# Fitting a nanobody to the helix and strands of an ABM domain

The target is an ABM domain-containing protein: MILVVFEAVPTEIGRQTYLEHAAMLGPRLDGVDGFVSVERYENLARPGHLLSLSTWQDMAAVDAWRRDDGHRMAQAVGRSGVFADYRLRIATTLRDYGLNRRAEAPADAL

The starting binder is a 126-residue nanobody: QVQLQESGGGLVQAGGSLTLSCAVSGLTSDILAIGWFRQAPGKEREFVAAIFWSSGGTYYTDSVKGRFTISRDNAKNTVFLQMNSLKPEDTAVYYCAAHRLNNLGNLLSERGYDYWGQGTQVTVSS

Predicted complex (target, then binder):
């Protein structure tokens, strides 16, 4: 599983443009091969600091999406002064467990 | 606060057309998008179409694509749903709803919408 973490701080002027783009990520990704999920967050301690977390089956799926829509829009939006700041990180999962998903949980995990 | 009022519902023959209106008032600067949802008897409320308030960008669910058109009159704060080639399966109560600027919820989910109209009945007879 590949995680894509996009952190964004939109400018006042660019906030609506970014929010419209981000609201369409789910609809555009529905049914795309290798896409698993996307969730959007706001930092509770730093209002206006946004995070998009997407999950993908493999790097090929991520690269196909990046070339198609997300890469072009994210770069154009950032270059147009829509972002005060942003950061993109692409990572692989080492462990994936939760309250009810225990197969990869460390022995000392709650 | 945002208030929404639907109008234009009614009875129409299969293959016919109908235009719904959604009058939007109040704090419109807080709106990212206006959506239309529908609820058939015994079914969950489902997404139909949405329009972004500022850009005018649109999105449609697959079952209405090519038949329905969502649009906005910028001067009157009114959103329209033009429904053509109506089928009995389109029979439902239709609701307009507002998705706030700061709502990070899914545009296609009713949980992503903060303000709702009262609904207008559309009945398509066979």
């Amino acid at each position: 599983m590949i995680l894509v973490v996009f952190e964004a701080v939109p400018t006042e002027i660019g906030r609506q443009t970014y929010l419209e783009h981000a609201a369409m990520l789910g609809p555009r990704l529905d049914g795309v091969d290798g896409f698993v999920s996307v969730e959007r967050y706001e930092n509770l301690a730093r209002p206006g600091h946004l995070l998009s977390l997407s999950t993908w089956q493999d790097m090929a799926a991520v690269d196909a999406w990046r070339r198609d829509d997300g890469h072009r829009m994210a770069q154009a939006v950032g270059r147009s002064g829509v972002f005060a700041d942003y950061r993109l990180r692409i990572a692989t999962t080492l462990r994936d467990y939760g309250l009810n998903r225990r197969a990869e949980a460390p022995a000392d995990a709650l | 606060q945002v208030q929404l009022q639907e109008s234009g519902g009614g009875l129409v023959q299969a293959g016919g057309s109908l235009t719904l209106s959604c009058a939007v008032s109040g704090l419109t600067s807080d709106i990212l998008a206006i959506g239309w949802f529908r609820q058939a008897p015994g079914k969950e409320r489902e997404f139909v179409a949405a329009i972004f308030w500022s850009s005018g960008g649109t999105y449609y669910t697959d079952s209405v694509k090519g038949r329905f058109t969502i649009s906005r009159d910028n001067a009157k704060n009114t959103v329209f749903l033009q429904m053509n080639s109506l089928k009995p399966e389109d029979t439902a109560v239709y609701y307009c709803a507002a998705h706030r600027l700061n709502n990070l919820g899914n545009l296609l989910s009713e949980r992503g919408y903060d303000y709702w109209g009262q609904g207008t009945q559309v009945t398509v007879s066979s």

The site combines a helical stretch of the target, from Arg15 to Pro27, with strand residues Val38, Arg40, Tyr41, Glu42 and Leu50. The nanobody's CDR1 and CDR2 loops meet the helical stretch, while CDR3 touches both parts. Numbering is sequential along each chain, with no antibody scheme, and residues belong to the binder unless marked as the target's.

Every structure and outcome here comes from computation, and none has been confirmed by experiment. Each candidate is built from, and compared with, the parent sequence, meaning the best design so far.

## The loops along the target helix

The first candidate combines p.Phe52Trp, p.Leu101Val and p.Asn102Phe. Phe52 rests against target Glu20, Ala23 and Met24, Leu101 meets target Gln16 and Leu19, and Asn102 hydrogen-bonds to target Arg15. How well does it bind after these swaps?

Far less well, the prediction says, with no reliable placement on the target. Larger rings and a shorter aliphatic side chain may spoil the fit, but their effects cannot be separated.

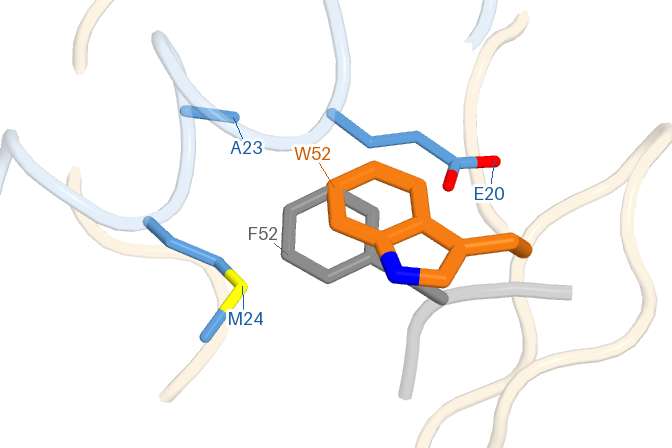
The p.Phe52Trp swap beside target Glu20, Ala23 and Met24, with the old side chain gray, the new one orange and target residues blue. In every panel, a dashed line is a polar contact in that particular model; the text follows the consensus of the predictions, so the two can differ.

Next, p.Asn102Glu replaces the hydrogen-bond partner of target Arg15, and p.Asn106Trp enlarges a residue with no steady contact. Does this candidate gain or lose affinity?

It loses a great deal of predicted affinity, and no dependable complex emerges. Glutamate near arginine looks reasonable on paper, and the contacts do not explain the loss.

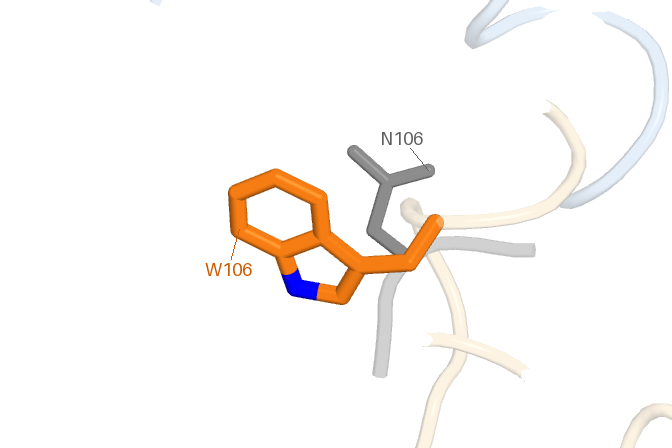
The p.Asn106Trp swap, with no target residue close enough to be drawn.

Ala33 and Trp53 have no steady target contact, while Leu108 leans on target Pro27. How should a candidate with p.Ala33Gly, p.Trp53Met and p.Leu108Arg rank against the parent sequence?

Far below it in modelled binding, with its position unresolved. Arginine may suit the nonpolar proline ring poorly, or the other swaps may remove support from the loops.

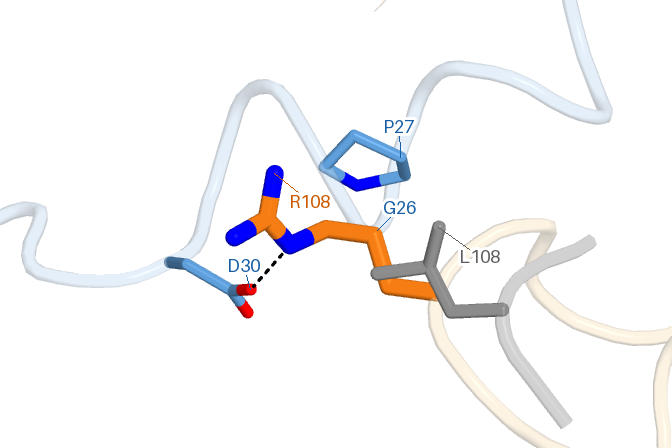
The p.Leu108Arg swap near target Gly26, Pro27 and Asp30.

Three leucines change in p.Leu32Gln, p.Leu101Met and p.Leu104Asp. Leu32 touches target Leu19 and Glu20, Leu101 target Gln16 and Leu19, and Leu104 target Arg40, Tyr41 and Glu42. How well does this version bind?

Much less well, by prediction, and without a trustworthy pose. Turning two nonpolar contacts polar plausibly weakens the hold on both helix and strand.

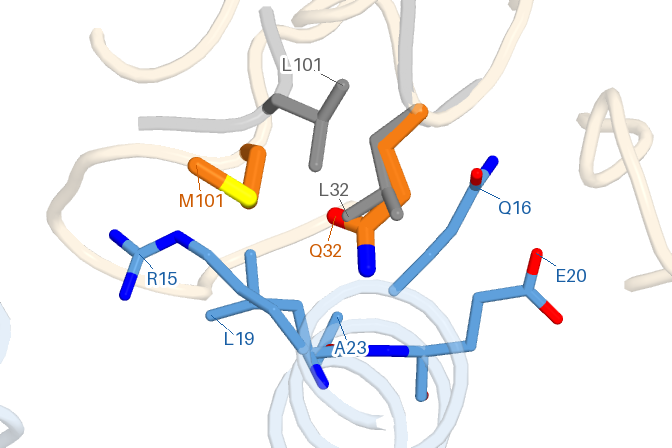
The p.Leu32Gln and p.Leu101Met swaps, laid onto the earlier pose near target Gln16, Leu19 and Glu20.

## CDR2 and the surroundings of target Glu20

Ser54 sits against target Gln16, and Leu107 only grazes target Ala23 and Met24. Do p.Ser54Leu and p.Leu107Val raise or lower affinity?

They raise predicted affinity, and this candidate becomes the parent sequence. Leu54 keeps the contact with target Gln16, and the backbones of Leu54 and Ser55 now hydrogen-bond to target Glu20. The Ile31 backbone also bonds to target Gln16, while Val107 remains a glancing contact. Since the new bonds use the binder's backbone, better loop seating is a likely reason, though neither swap is tested alone.

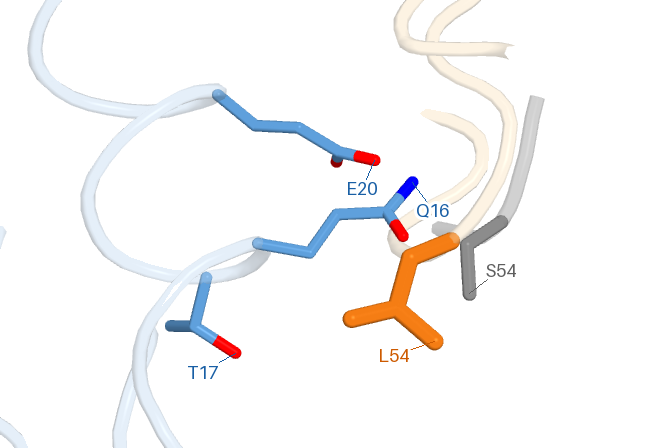
The p.Ser54Leu swap beside target Gln16, Thr17 and Glu20.

Leu32 and Phe52 both press against target Glu20, and Ser55 hydrogen-bonds to it. Where does a candidate carrying p.Leu32Tyr, p.Phe52Tyr and p.Ser55Asp rank?

Far below the parent sequence in computed binding, with no settled pose. Aspartate would put a negative charge beside the glutamate, and the tyrosines may crowd the helix.

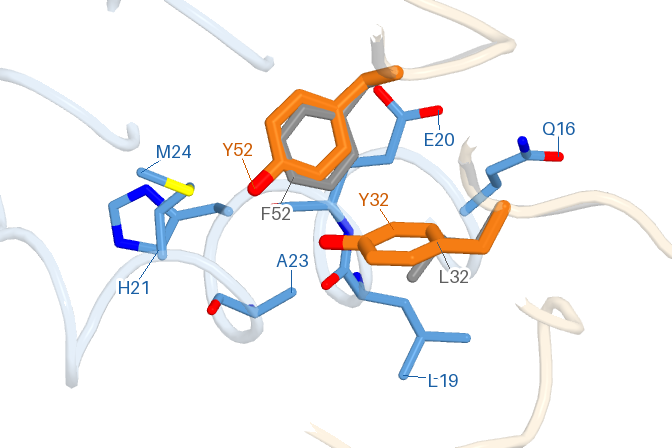
The p.Leu32Tyr and p.Phe52Tyr swaps, laid onto the earlier pose near target Leu19, Glu20, Ala23 and Met24.

Now take p.Ser55Lys, p.Tyr59Ile and p.Leu104Gln. Ser55 bonds to target Glu20, Tyr59 covers target Met24 and Pro27, and Leu104 lies against target Arg40 and Tyr41. How well does the result bind?

It is expected to bind far less well and cannot be placed reliably. Lysine complements glutamate in charge but may be too long to replace serine, and the other swaps could cost nonpolar contact.

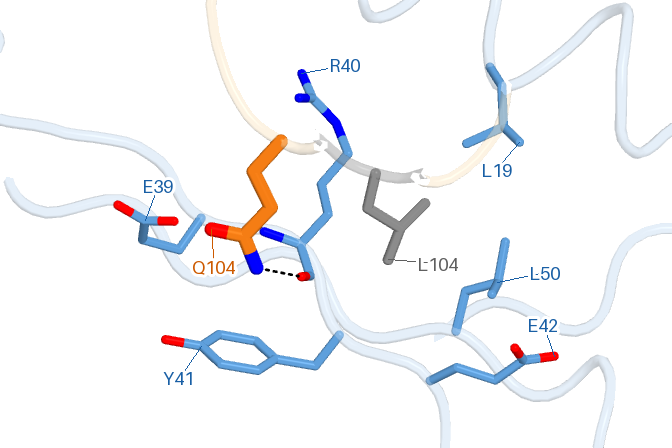
The p.Leu104Gln swap among target Leu19, Arg40, Tyr41, Glu42 and Leu50.

Trp53 brushes target Gln16 and Glu20, while Tyr59 spans target Met24 and Pro27. Is affinity gained or lost with p.Trp53Tyr and p.Tyr59Thr?

Predicted affinity is lost. Tyr53 stays peripheral, and Thr59 reaches target Pro27 but no longer Met24. The bond from Ile31 to target Gln16 also disappears. These losses seem to outweigh a new Leu54 contact with target Thr17 and a Gly105 backbone bond to target Arg40.

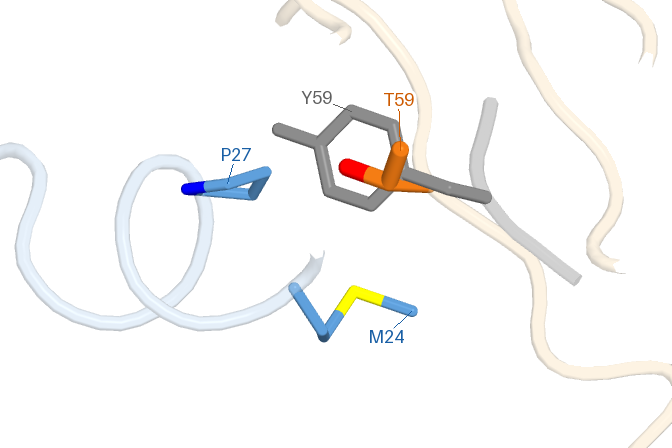
The p.Tyr59Thr swap beside target Met24 and Pro27.

The swaps p.Phe52Arg and p.Ser55Phe alter two partners of target Glu20, and p.Leu101Ile alters the contact with target Gln16 and Leu19. How does this candidate rank?

Far below the parent sequence in predicted binding, with no convincing complex. Phenylalanine cannot supply serine's side-chain hydrogen bond, and arginine may be a poor cover for target Ala23 and Met24.

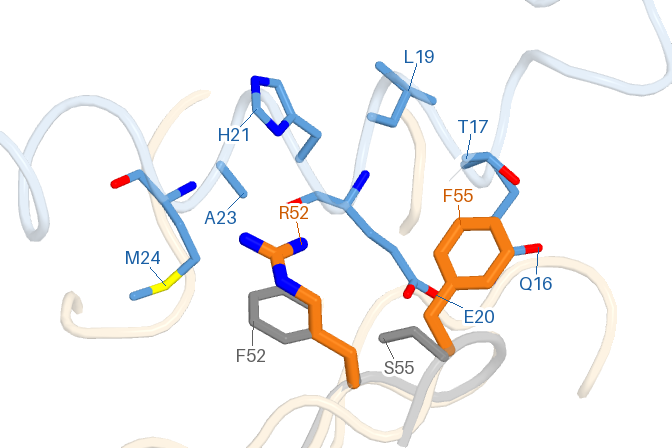
The p.Phe52Arg and p.Ser55Phe swaps, laid onto the earlier pose near target Glu20, Ala23 and Met24.

## CDR3 between helix and strands

Leu54 and Leu101 both touch target Gln16, and Leu104 meets target Arg40 and Tyr41. After p.Leu54Ile, p.Leu101Asn and p.Leu104Phe, how well does the nanobody bind?

Much less well in the model, which leaves its placement uncertain. Asparagine offers target Leu19 little nonpolar surface, and the other two side chains may be awkward shapes despite remaining hydrophobic.

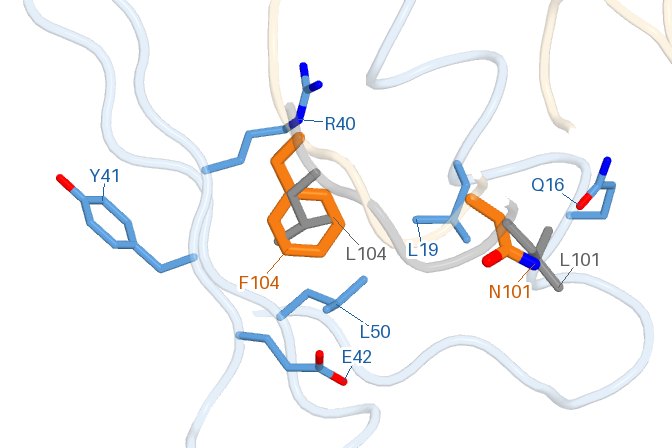
The p.Leu104Phe and p.Leu101Asn swaps near target Gln16, Leu19, Arg40 and Tyr41.

The pair p.Asn102Glu and p.Asn106Trp returns, now with p.Gly112Ala. Asn102 bonds to target Arg15, and neither Asn106 nor Gly112 has a steady contact. Does this candidate gain or lose affinity?

It gains predicted affinity and becomes the parent sequence. Trp106 nestles against target Ala23, Leu25, Gly26, Pro27, Val38 and Arg40. Val107 forms a backbone-to-backbone hydrogen bond with target Ala23 and touches target Met24, and Leu104 reaches target Leu50. Glu102 only skims target Arg15, and Ala112 makes no steady contact.

A broad indole ring bridging helix and strand probably explains the gain. Yet the same pair fares badly in the starting design, so its value appears to depend on Leu54, Val107, Ala112 or some combination.

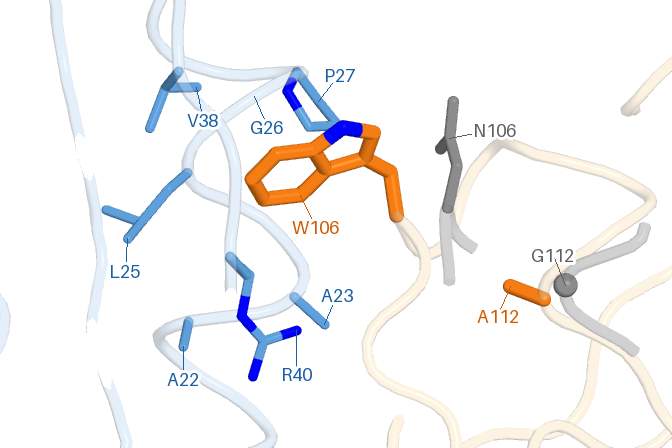
The p.Asn106Trp and p.Gly112Ala swaps, with target Ala23, Leu25, Gly26, Pro27, Val38 and Arg40.

Ser55 bonds to target Glu20, Leu101 touches target Gln16 and Leu19, and Gly105 lightly contacts target Ala23 and Arg40. Where do p.Ser55Arg, p.Leu101Asn and p.Gly105Phe place a candidate?

Far below the parent sequence in modelled binding, without a credible pose. Two established contacts change at once, and replacing glycine may also restrict how CDR3 bends.

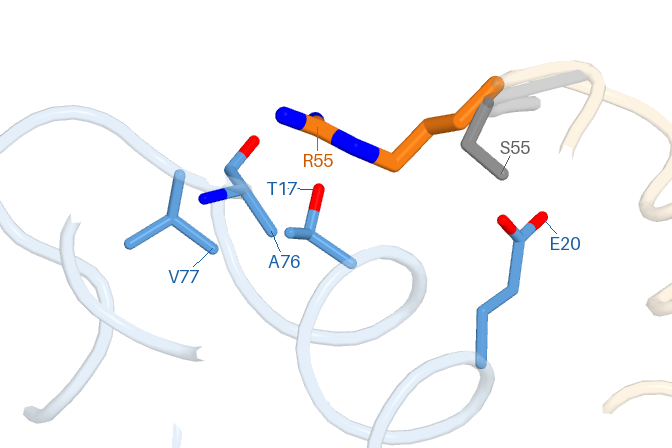
The p.Ser55Arg swap, laid onto the earlier pose near target Thr17, Glu20, Ala76 and Val77.

His99 grazes target Ala23, Trp106 bridges helix and strand, and Val107 holds target Ala23 and Met24. How well does a candidate with p.His99Met, p.Trp106Asn and p.Val107Leu bind?

Less well, according to the prediction. Met99 stays marginal, and Asn106 only brushes target Ala23, Gly26 and Pro27. Leu107 keeps the backbone bond but loses target Met24. Reduced packing is the likely cost, despite a new Gly105 backbone bond to target Arg40.

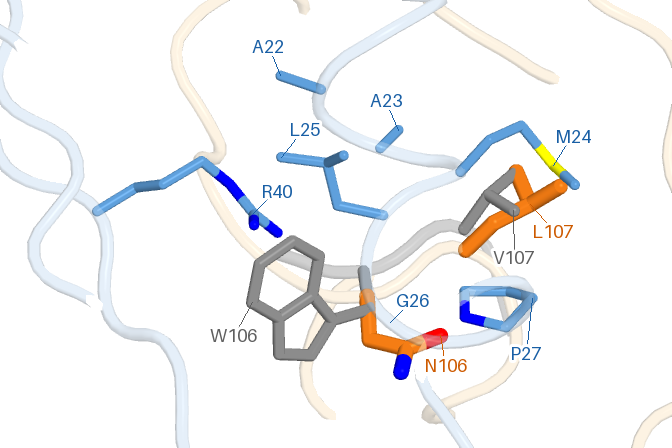
The p.Trp106Asn and p.Val107Leu swaps beside target Ala23, Met24, Gly26 and Pro27.

Consider p.Ser55Ala, p.Leu101Pro and p.Val107Thr, at positions whose target partners include Glu20, Leu19 and Met24, respectively. Does affinity rise or fall?

Computed affinity falls sharply, and the arrangement of the complex is uncertain. Alanine lacks serine's hydroxyl, proline constrains the backbone, and threonine adds polarity beside methionine, so any of them could contribute.

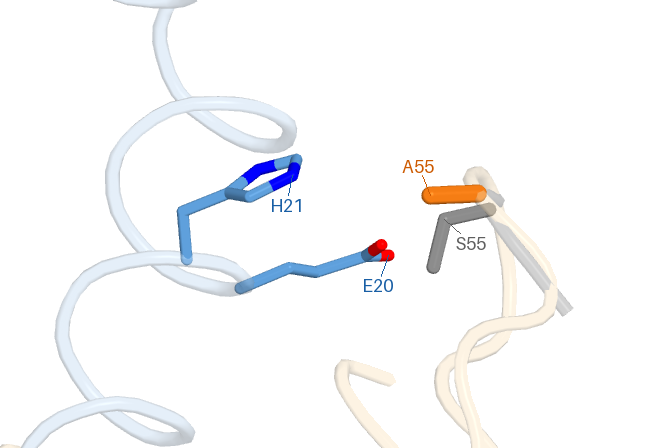
The p.Ser55Ala swap beside target Glu20 and His21.

Leu104 lies on the target strands, Gly105 skims target Ala23 and Arg40, and Trp106 reaches from the helix to target Val38. How should p.Leu104Met, p.Gly105Trp and p.Trp106Tyr rank together?

Below the parent sequence in predicted binding. Met104 keeps its backbone bond to target Arg40 but loses target Glu42, and Tyr106 loses target Val38. For all its bulk, Trp105 hardly meets target Arg40. The loop seems to cover the strands less completely.

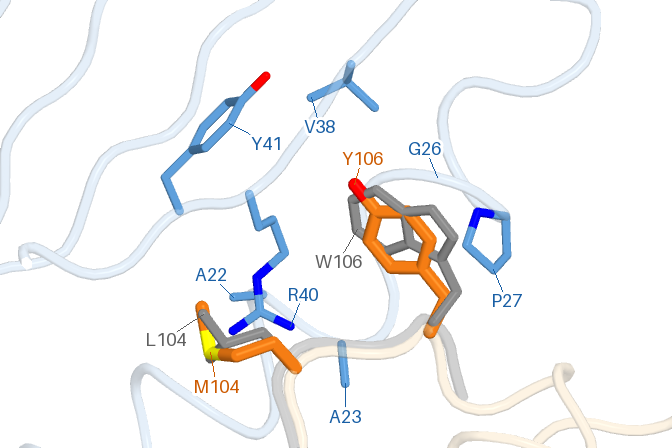
The p.Trp106Tyr and p.Leu104Met swaps near target Ala23, Pro27, Val38, Arg40 and Tyr41.

## Target Met24, Pro27 and the neighbouring loops

Phe52 now rests on target Glu20 and Met24, and Leu104 on target Arg40, Tyr41, Glu42 and Leu50. How well does the nanobody bind after p.Phe52His and p.Leu104Met?

Far less well, by prediction, with no reliable pose. Met104 is compatible with a defined complex in the previous candidate, so suspicion falls on the smaller, more polar ring at 52, although that swap is not isolated.

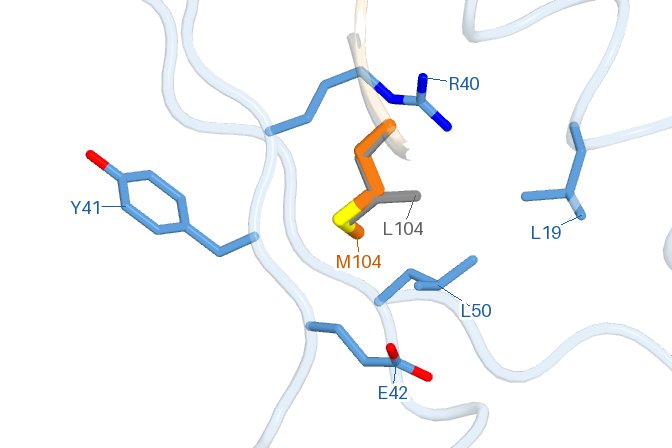
The p.Leu104Met swap, laid onto the earlier pose near target Arg40, Tyr41, Glu42 and Leu50.

Asp30 has no steady contact, Tyr59 touches target Met24, and Leu108 touches target Pro27. Does a candidate with p.Asp30Ser, p.Tyr59His and p.Leu108Ile gain or lose affinity?

It gains predicted affinity and becomes the parent sequence. His59 and Ile108 keep the same partners, and Ser30 still has none, so the contacts do not explain the improvement.

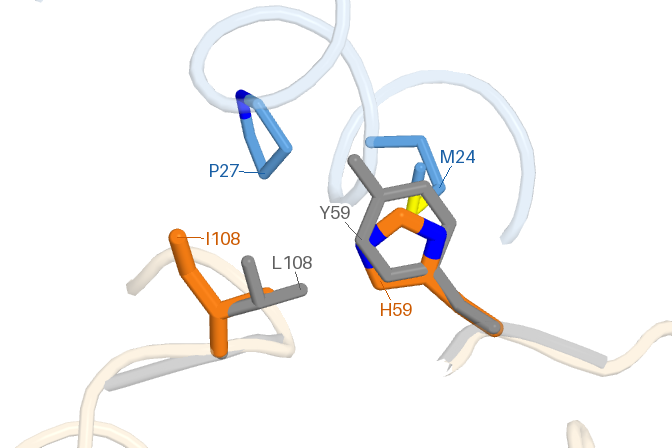
The p.Tyr59His and p.Leu108Ile swaps beside target Met24 and Pro27.

Two reversions, p.Trp106Asn and p.Ile108Leu, change the bridge between helix and strand and a contact with target Pro27. Where does this candidate rank?

Far below the parent sequence in computed binding. Asn106 and Leu108 each rest only on target Pro27. Leu104 loses target Leu50, and Val107 loses both its bond to target Ala23 and its contact with target Met24. This suggests that tryptophan also helps position its neighbours.

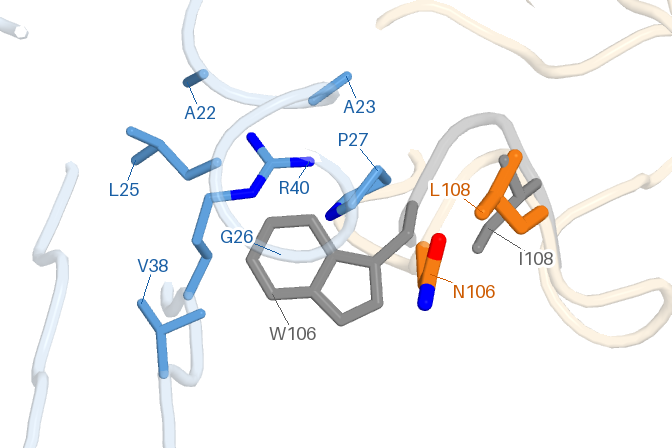
The p.Trp106Asn and p.Ile108Leu swaps near target Ala23, Pro27, Val38 and Arg40.

Leu101 sits against target Gln16 and Leu19, and Gly105 just reaches target Ala23 and Arg40. After p.Leu101Tyr and p.Gly105Val, how well does the candidate bind?

It is predicted to bind much less well and finds no dependable position. Tyrosine may crowd the helix, and branched valine may strain a loop shape that glycine allows.

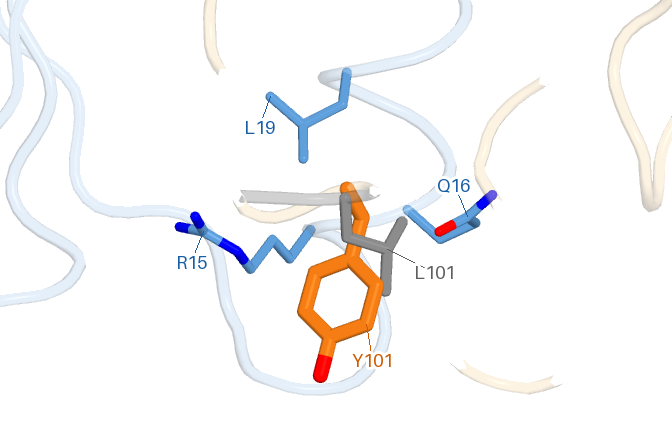
The p.Leu101Tyr swap beside target Arg15, Gln16 and Leu19.

## The whole interface

The best design carries p.Asp30Ser, p.Ser54Leu, p.Tyr59His, p.Asn102Glu, p.Asn106Trp, p.Leu107Val, p.Leu108Ile and p.Gly112Ala. Its predicted binding is far better than the starting design's, and its interface is modelled with confidence.

Its sequence is: QVQLQESGGGLVQAGGSLTLSCAVSGLTSSILAIGWFRQAPGKEREFVAAIFWLSGGTHYTDSVKGRFTISRDNAKNTVFLQMNSLKPEDTAVYYCAAHRLENLGWVISERAYDYWGQGTQVTVSS

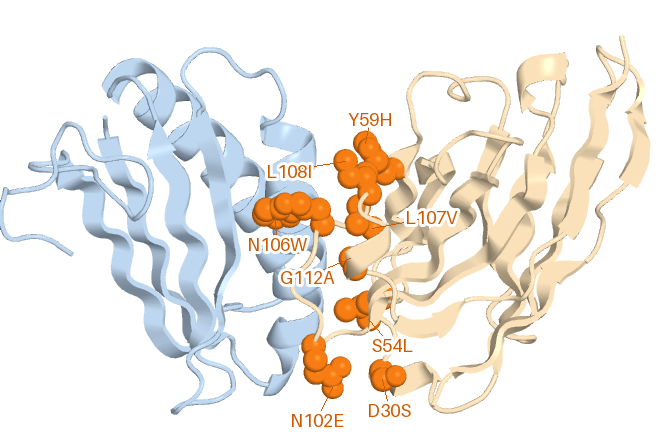
The final complex, with the target pale blue, the binder pale orange and side chains that differ from the start as orange spheres.

Because the swaps come in groups, preferences at single positions are inferences. Along the target helix, the predictions favor leucines at 32 and 101 against target Leu19, and phenylalanine at 52 against target Glu20 and Met24. They also favor hydrogen bonds to target Glu20 from a small Ser55 and the backbone at 54 and 55, and to target Gln16 from the Ile31 backbone. A ring at 59, histidine in the best design, keeps target Met24 within reach.

In CDR3, they favor Leu104 on the strands, a flexible Gly105, and, given suitable surrounding residues, Trp106 spanning helix and strand. Compact nonpolar side chains complete the surface, with Val107 at target Ala23 and Met24 and Ile108 at target Pro27.

The predictions disfavor candidates that put charge or bulk at 55, make 32, 101 or 104 polar, or shrink Trp106. Even conservative replacements for Phe52 and Leu101 appear only in candidates that fare badly, so the safest reading is to preserve their shape as well as their nonpolar character.